# Antibody variants against a Methylobacterium DUF6894 domain-containing protein

Target sequence: MPVERYRFHCTDGEHAVIDRTGRWVRNPELIWSHAERVAREVMDSCGSQLDWSEWIVDIHDSKGRRAGMLNFTDVRDERQAA

Starting antibody Fv, numbered sequentially along each chain: VH: EVQLVESGGGLVQPGGSLRLSCAASGFFSIISEIHWVRQAPGKGLEWVGWISLRFGVIDYADSVKGRFTISADTSKNTAYLQMNSLRAEDTAVYYCARDAFVFAYWGQGTLVTVSS VL: DIQMTQSPSSLSASVGDRVTITCRASQDKRIPVAWYQQKPGKAPKLLIYSTDRLYSGVPSRFSGSGSGTDFTLTISSLQPEDFATYYCQQHGIGADTFGQGTKVEIK

The two are predicted to dock like this:
Amino acid sequence: MPVERYRFHCTDGEHAVIDRTGRWVRNPELIWSHAERVAREVMDSCGSQLDWSEWIVDIHDSKGRRAGMLNFTDVRDERQAA
Amino acid sequence: EVQLVESGGGLVQPGGSLRLSCAASGFFSIISEIHWVRQAPGKGLEWVGWISLRFGVIDYADSVKGRFTISADTSKNTAYLQMNSLRAEDTAVYYCARDAFVFAYWGQGTLVTVSS
Amino acid sequence: DIQMTQSPSSLSASVGDRVTITCRASQDKRIPVAWYQQKPGKAPKLLIYSTDRLYSGVPSRFSGSGSGTDFTLTISSLQPEDFATYYCQQHGIGADTFGQGTKVEIK
Repeated sequence: MPVERYRFHCTDGEHAVIDRTGRWVRNPELIWSHAERVAREVMDSCGSQLDWSEWIVDIHDSKGRRAGMLNFTDVRDERQAA
Repeated sequence: EVQLVESGGGLVQPGGSLRLSCAASGFFSIISEIHWVRQAPGKGLEWVGWISLRFGVIDYADSVKGRFTISADTSKNTAYLQMNSLRAEDTAVYYCARDAFVFAYWGQGTLVTVSS
Repeated sequence: DIQMTQSPSSLSASVGDRVTITCRASQDKRIPVAWYQQKPGKAPKLLIYSTDRLYSGVPSRFSGSGSGTDFTLTISSLQPEDFATYYCQQHGIGADTFGQGTKVEIK
């Protein structure tokens, strides 16, 4: 499969963290592990005091079409029990 | 609360054109993502397309691709649906909806009738 | 693209009944599903998003569940105001697509 650049934007519907760089991915299944990493980085950077319950990673393919959505609340934390 | 108001519906002949407007107001009134959804009389909901100014994306359902164009004017907080080469099967109530990923806010709808 | 097949197309129920509506996705692509209620002459209202999350202000008798390709909306005790048409929608990939709808009528 050809390598494709995906964008991993984060949003709660009103605010956004825009992925201006993107990530080149050969296997489309790997977008999920990268989306989890992006969500963790955003939460870590902005602090635990924010309410992330409505936030998602809005994954776009190279043509700007939605390729997946990941809720921040569904991001696995190896040390966390929900 | 966000309010969405569609306008521009009416009766048009097959092959004709019509432009619908979706004006947004209220809390979070700056337009950034707008979806168009239509409902033919007595039928279900059909997604038509969307525009995201935040993400720089416009996309359409296959059924309207090449005939419909979505645009927005942020100075007027309004999105538009330009419908060309209209067909009888485009007859529907057209809704605009706002949200990044789900349709939490809907307009009242505007009826488009395509008939001879 | 992902098609959503909703069943049943209609059902009759009494106040107090437990109602279950199902939606099946044509592919398993980690699809988040939303559910909408629509009454005649009105725009749809969001009930459930991201498969199992209750939208603000929606009564707790509504719940969503599912994974893979099979998704369910449940109304635990049907109320008079719940007689309406219900739609599922996948909102994760490409063109957002809706199920064909399920009309819930008084028996």

All structures and binding outcomes here are computed predictions, not laboratory measurements.

## Variant 1

Q: With the starting design as the reference, what does light G94→Y do in CDR-L3?

A: The modelled interface deteriorates sharply. Light G94 makes a backbone hydrogen bond with target R66, whereas the tyrosine variant cannot be placed reliably. A bulky ring may disturb the loop's fit.

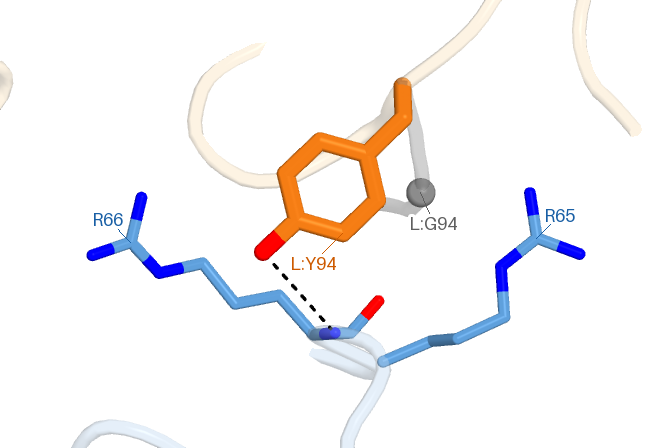
Light G94→Y with target R65 and R66, showing the old side chain in gray, the new in orange and target residues in blue. These views use one predicted model apiece and draw its polar contacts as dashes; the text goes by what most predictions agree on, which may be fewer bonds.

## Variant 2

Q: How does nearby light G92→I fare?

A: It is predicted to bind far more weakly. The glycine hydrogen-bonds to target G68, backbone to backbone. With isoleucine no dependable pose emerges, perhaps because a branched side chain hinders that close approach.

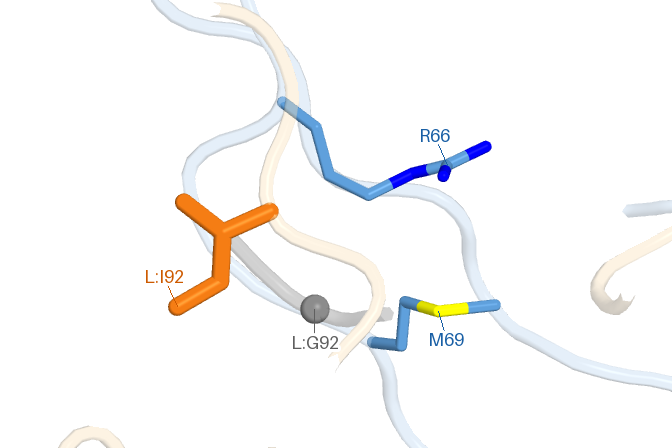
Light G92→I laid onto the earlier design's pose, with target R66 and M69.

## Variant 3

Q: What comes of combining heavy V57→S, heavy F101→H and light I93→R?

A: The modelled interface improves. In CDR-H2, heavy S57 keeps valine's contact with target G64 and adds hydrogen bonds to that residue's backbone and to target H60. In CDR-H3, heavy H101 lies against target I56 and M69, as phenylalanine did. Light R93 hydrogen-bonds to the backbone of target A67, which isoleucine only grazed.

The new polar bonds may explain the gain, though no substitution can be credited alone. All three enter the reference.

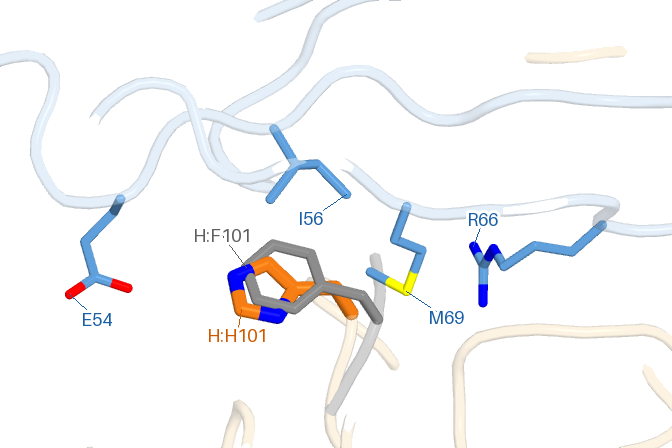
Heavy F101→H with target E54, I56, R66 and M69.

## Variant 4

Q: What happens with light H91→Y in CDR-L3?

A: The predicted effect is positive, and the tyrosine is carried forward. Both rings rest against target M69, but the larger one may cover the methionine better. Meanwhile heavy H101 trades target M69 for D12, and light R93 loses its packing against target A67, so the contacts alone do not settle the cause.

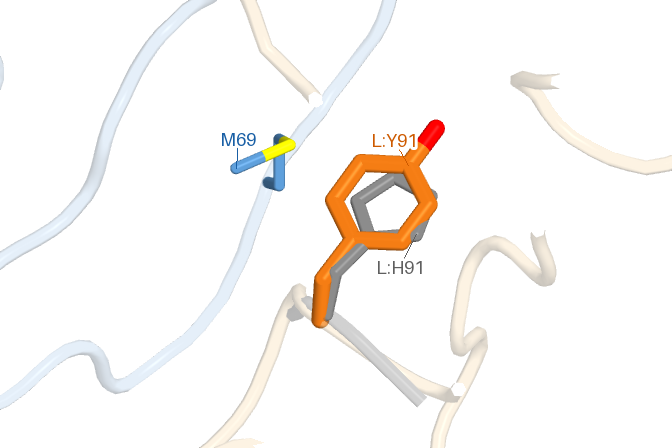
Light H91→Y with target M69.

## Variant 5

Q: And light P32→F in CDR-L1?

A: This variant is predicted to bind more tightly and becomes the reference. Proline only brushed target M69, while phenylalanine lies against both M69 and N71. Light G92 gains a backbone hydrogen bond with target M69, although heavy H101 leaves target D12. Aromatic rings pair well with methionine, and this one probably fills space that proline left open.

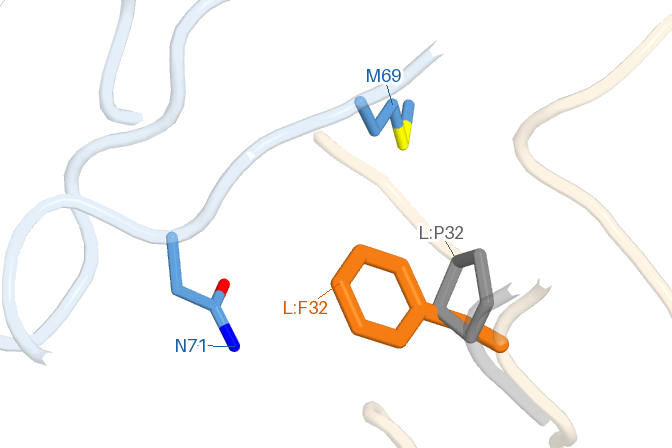
Light P32→F with target M69 and N71.

## Variant 6

Q: What is the effect of heavy R54→A, heavy G56→D and light I31→N?

A: The variant is inferior by the score. In CDR-H2, heavy R54 hydrogen-bonded to the backbone of target E14 and touched A16, whereas alanine just skims target I18. Heavy R98 loses its bonds to target G13 and E14, while heavy I31 gains contact with target H15.

The other two positions make no lasting target contact before or after. That points toward the missing arginine without isolating it.

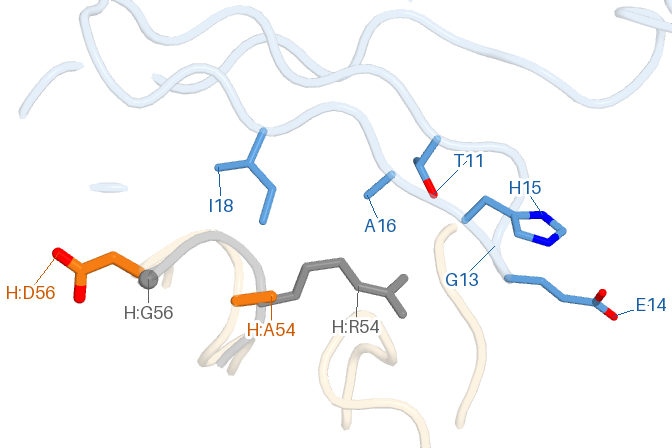
Heavy R54→A and G56→D with target T11, G13, E14, H15, A16 and I18.

## Variant 7

Q: What if heavy R54→A comes with light G92→I and G94→D?

A: The predicted effect is strongly negative. Alanine again gives up the arginine's contacts, and the salt bridge from heavy R98 to target E14 breaks. Light I92 touches target G68 and M69 without glycine's backbone bonds. Light D94 exchanges the backbone bond to target R66 for a salt bridge with R65, but sits near the like charge of target D61. Any of these may contribute.

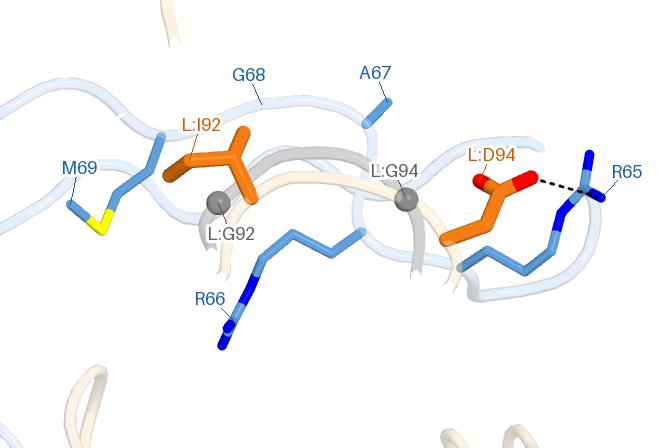
Light G92→I and G94→D with target R65, R66, A67, G68 and M69.

## Variant 8

Q: What does light G92→I do alone in the current reference?

A: Predicted binding is much weaker. Side-chain contact with target A67 and G68 replaces the backbone bonds to G68 and M69. Target R66 loses its bonds to light G94 and heavy E33, pairing with heavy D99 instead. Light R93 nears the like-charged target R65, and heavy R98 loses its salt bridge. Isoleucine seems to push CDR-L3 off the target's backbone, with effects across the interface.

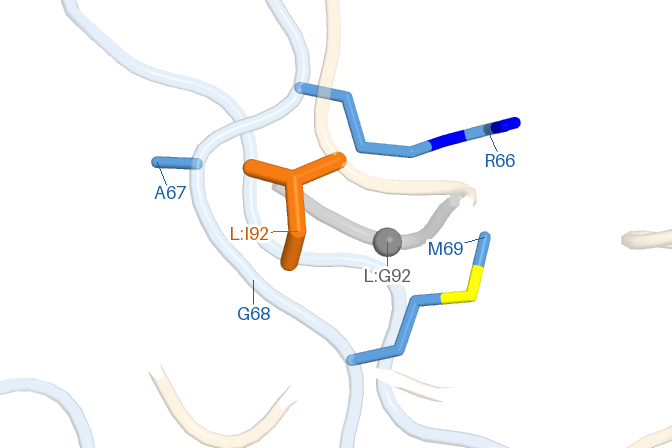
Light G92→I with target R66, A67, G68 and M69.

## Variant 9

Q: And light G94→D alone?

A: The modelled interface deteriorates. The backbone bond to target R66 survives, and light R93 gains a bond to the backbone of target A67, but light G92 loses its bond to target M69. The loop may need glycine's flexibility to align all its backbone contacts.

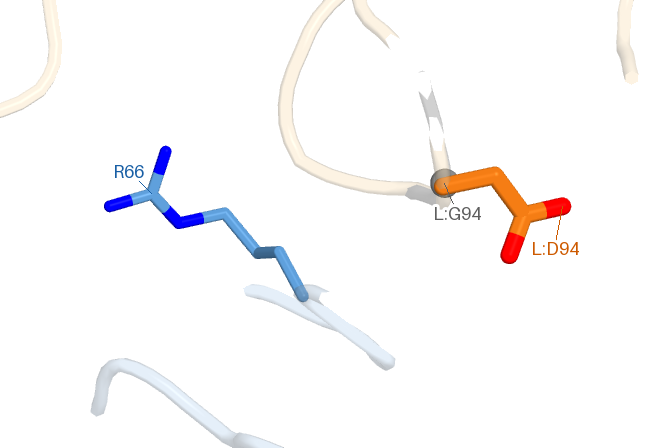
Light G94→D with target R66.

## Variant 10

Q: How does heavy A100→M in CDR-H3 combine with light G92→I and G94→D?

A: The combination is far inferior by the score. Methionine settles against target G13, which alanine hardly reached. Both light positions lose their backbone bonds, with I92 touching target A67 and G68 and D94 forming a salt bridge with target R65. Target R66 gains heavy D99 as a partner but loses heavy W50. Light G92→I is very costly alone, so methionine's own effect remains unknown.

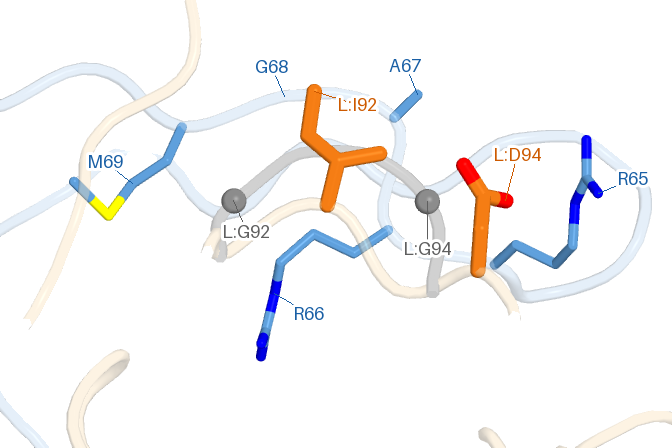
Light G92→I and G94→D with target R65, R66, A67, G68 and M69.

## Variant 11

Q: What follows from heavy D59→Q, light R30→M and light G94→Y?

A: The modelled interface deteriorates markedly. Heavy Q59 still touches target R65, and light M30 still touches target W32, though both positions lose their charge. Light Y94 keeps the backbone bond to target R66 and lies along R65, R66 and A67, while heavy R98 loses its salt bridge. Variant 1 makes the tyrosine a suspect, but these contacts do not clearly explain so large a drop.

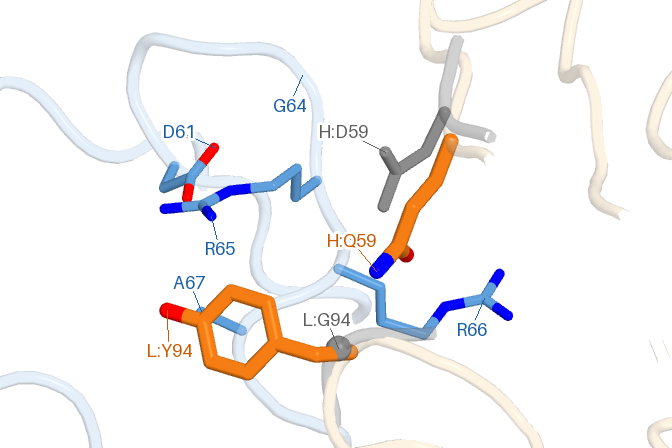
Light G94→Y and heavy D59→Q with target D61, G64, R65, R66 and A67.

## Variant 12

Q: What does heavy S57→L change?

A: The predicted effect is large and negative. Leucine touches target H60 and G64 but cannot make serine's hydrogen bond to H60. Heavy W50 loses target H60, and heavy F55 loses target T11 and A16, despite new contacts for heavy R54 and light R93. The extra bulk probably displaces its CDR-H2 neighbours.

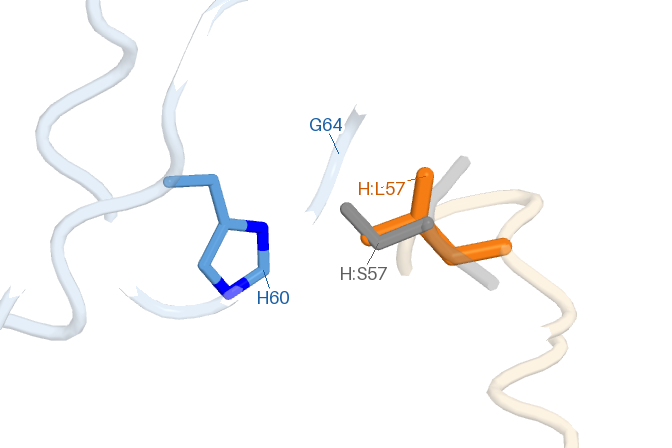
Heavy S57→L with target H60 and G64.

## Variant 13

Q: How does heavy F55→T in CDR-H2 perform?

A: It is predicted to bind much more weakly. Phenylalanine spans target H9, T11, A16, I18 and H60, whereas threonine reaches only H9. Heavy R98 also loses its salt bridge. A small polar side chain apparently cannot cover this broad patch.

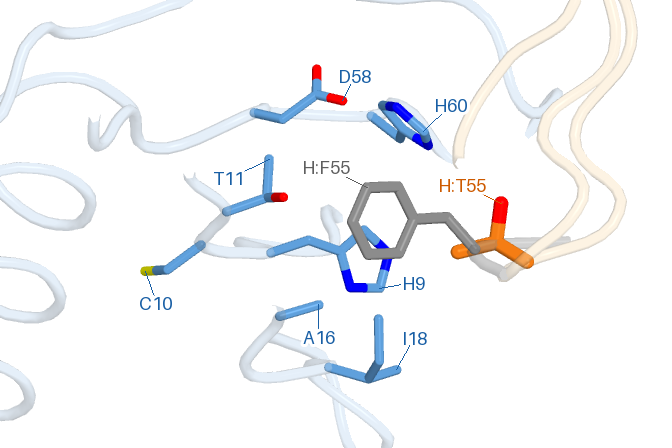
Heavy F55→T with target H9, C10, T11, A16, I18, D58 and H60.

## Variant 14

Q: What about heavy I58→L, also in CDR-H2?

A: The modelled interface is essentially as good as before, and the reference keeps isoleucine. That residue only grazes target K63 and G64. Leucine makes a backbone hydrogen bond with G64, but this brings no evident gain.

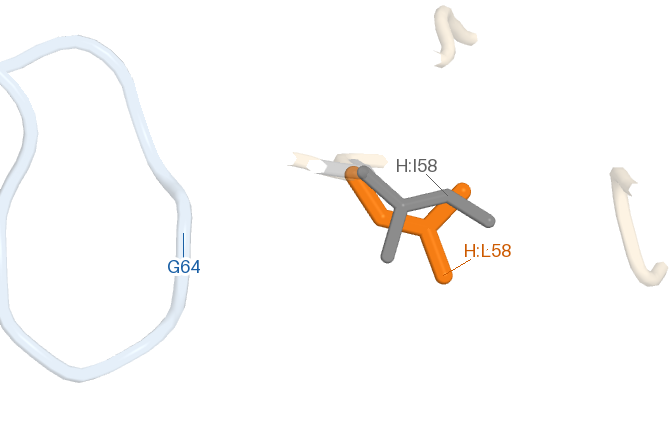
Heavy I58→L with target G64.

## Variant 15

Q: What results from heavy E33→N in CDR-H1?

A: The variant is inferior by the score. Glutamate forms a salt bridge with target R66 while sitting near the like-charged target D58. The shorter, neutral asparagine makes no stable target contact, and light G92 loses its bond to target M69. The salt bridge appears to outweigh the repulsion.

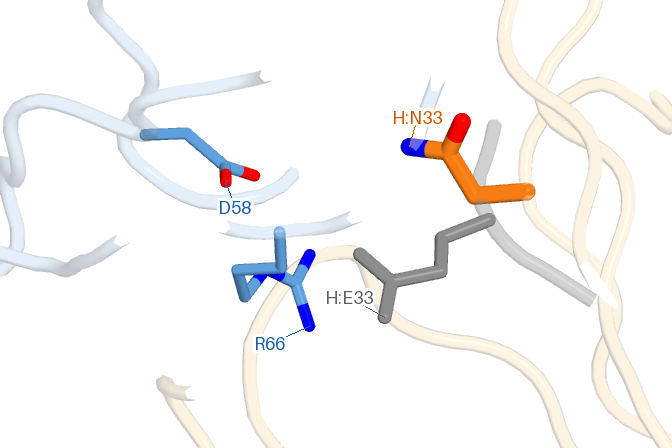
Heavy E33→N with target D58 and R66.

## Variant 16

Q: What does heavy F55→Y do?

A: The predicted effect is negative. Tyrosine keeps target H9, I18 and H60 and hydrogen-bonds to D58, but leaves T11 and A16. Heavy R54 gains target I18, while heavy S57, heavy R98 and light G92 each lose a contact. Accommodating the hydroxyl may draw the ring away from part of its patch.

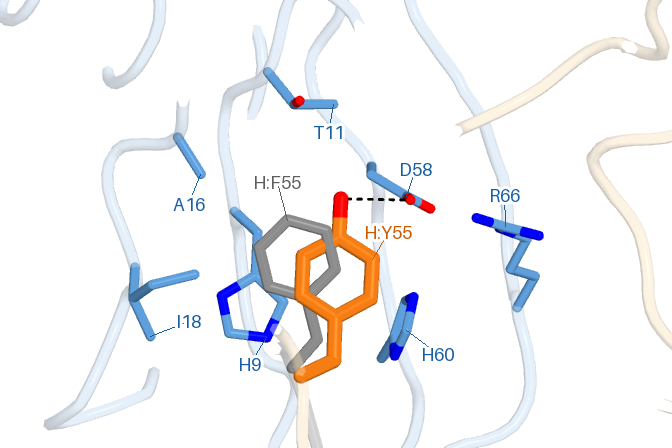
Heavy F55→Y with target H9, T11, A16, I18, D58, H60 and R66.

## Variant 17

Q: How does heavy S57→R fare?

A: Predicted binding weakens greatly. Serine hydrogen-bonds to target H60 and touches G64, while the arginine variant yields no trustworthy pose. Like leucine, arginine may be too large here, and nearby target K63, R65 and R66 could repel its charge.

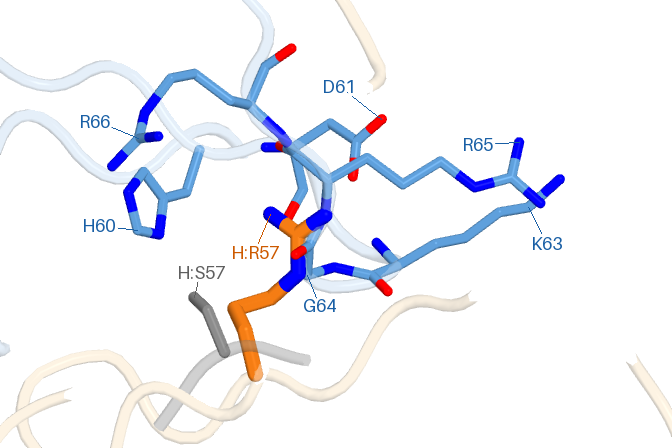
Heavy S57→R laid onto the earlier design's pose, with target H60, D61, K63, G64, R65 and R66.

## The best design and what the target wants

Variant 5 is the best design, with a confidently modelled interface far superior by the score to the starting one. It carries heavy V57→S and F101→H, and light P32→F, H91→Y and I93→R.

Its sequence: VH: EVQLVESGGGLVQPGGSLRLSCAASGFFSIISEIHWVRQAPGKGLEWVGWISLRFGSIDYADSVKGRFTISADTSKNTAYLQMNSLRAEDTAVYYCARDAHVFAYWGQGTLVTVSS VL: DIQMTQSPSSLSASVGDRVTITCRASQDKRIFVAWYQQKPGKAPKLLIYSTDRLYSGVPSRFSGSGSGTDFTLTISSLQPEDFATYYCQQYGRGADTFGQGTKVEIK

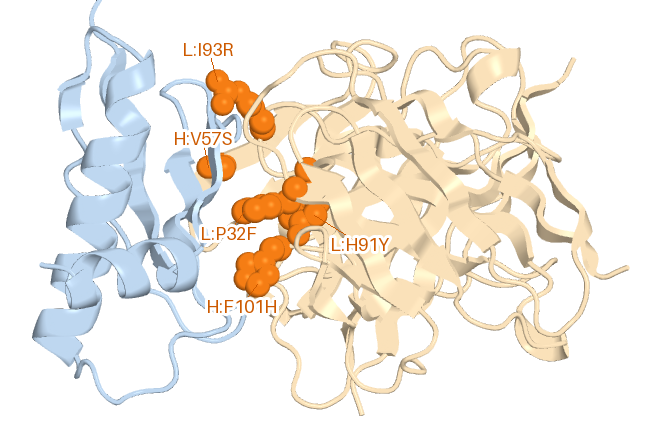
The whole final complex, with the target pale blue, the binder pale orange and side chains that differ from the start as orange spheres.

The predictions favor aromatic cover on two target patches: light F32 and Y91 around target M69, and heavy F55 across target H9, T11, A16, I18 and H60. They favor glycine at light 92 and 94, where CDR-L3 bonds to the backbone of target R66, G68 and M69. Heavy 57 suits a small hydrogen-bonding residue beside target H60, and heavy 33 suits an acid facing target R66.

Heavy R54 and R98 hold the target loop around E14 and seem worth keeping, though neither is tested alone. Also in the interface, without isolated tests, are heavy W50 at target H60 and R66, heavy H101 at target I56, light R30 at target W32, and light Y49 and R53 at target E54.

The predictions disfavor the tested replacements of either CDR-L3 glycine, bulk at heavy 57, shrinking or hydroxylating heavy F55, and neutralizing heavy E33. A new salt bridge or hydrogen bond does not make up for disturbing these contacts in any variant tried.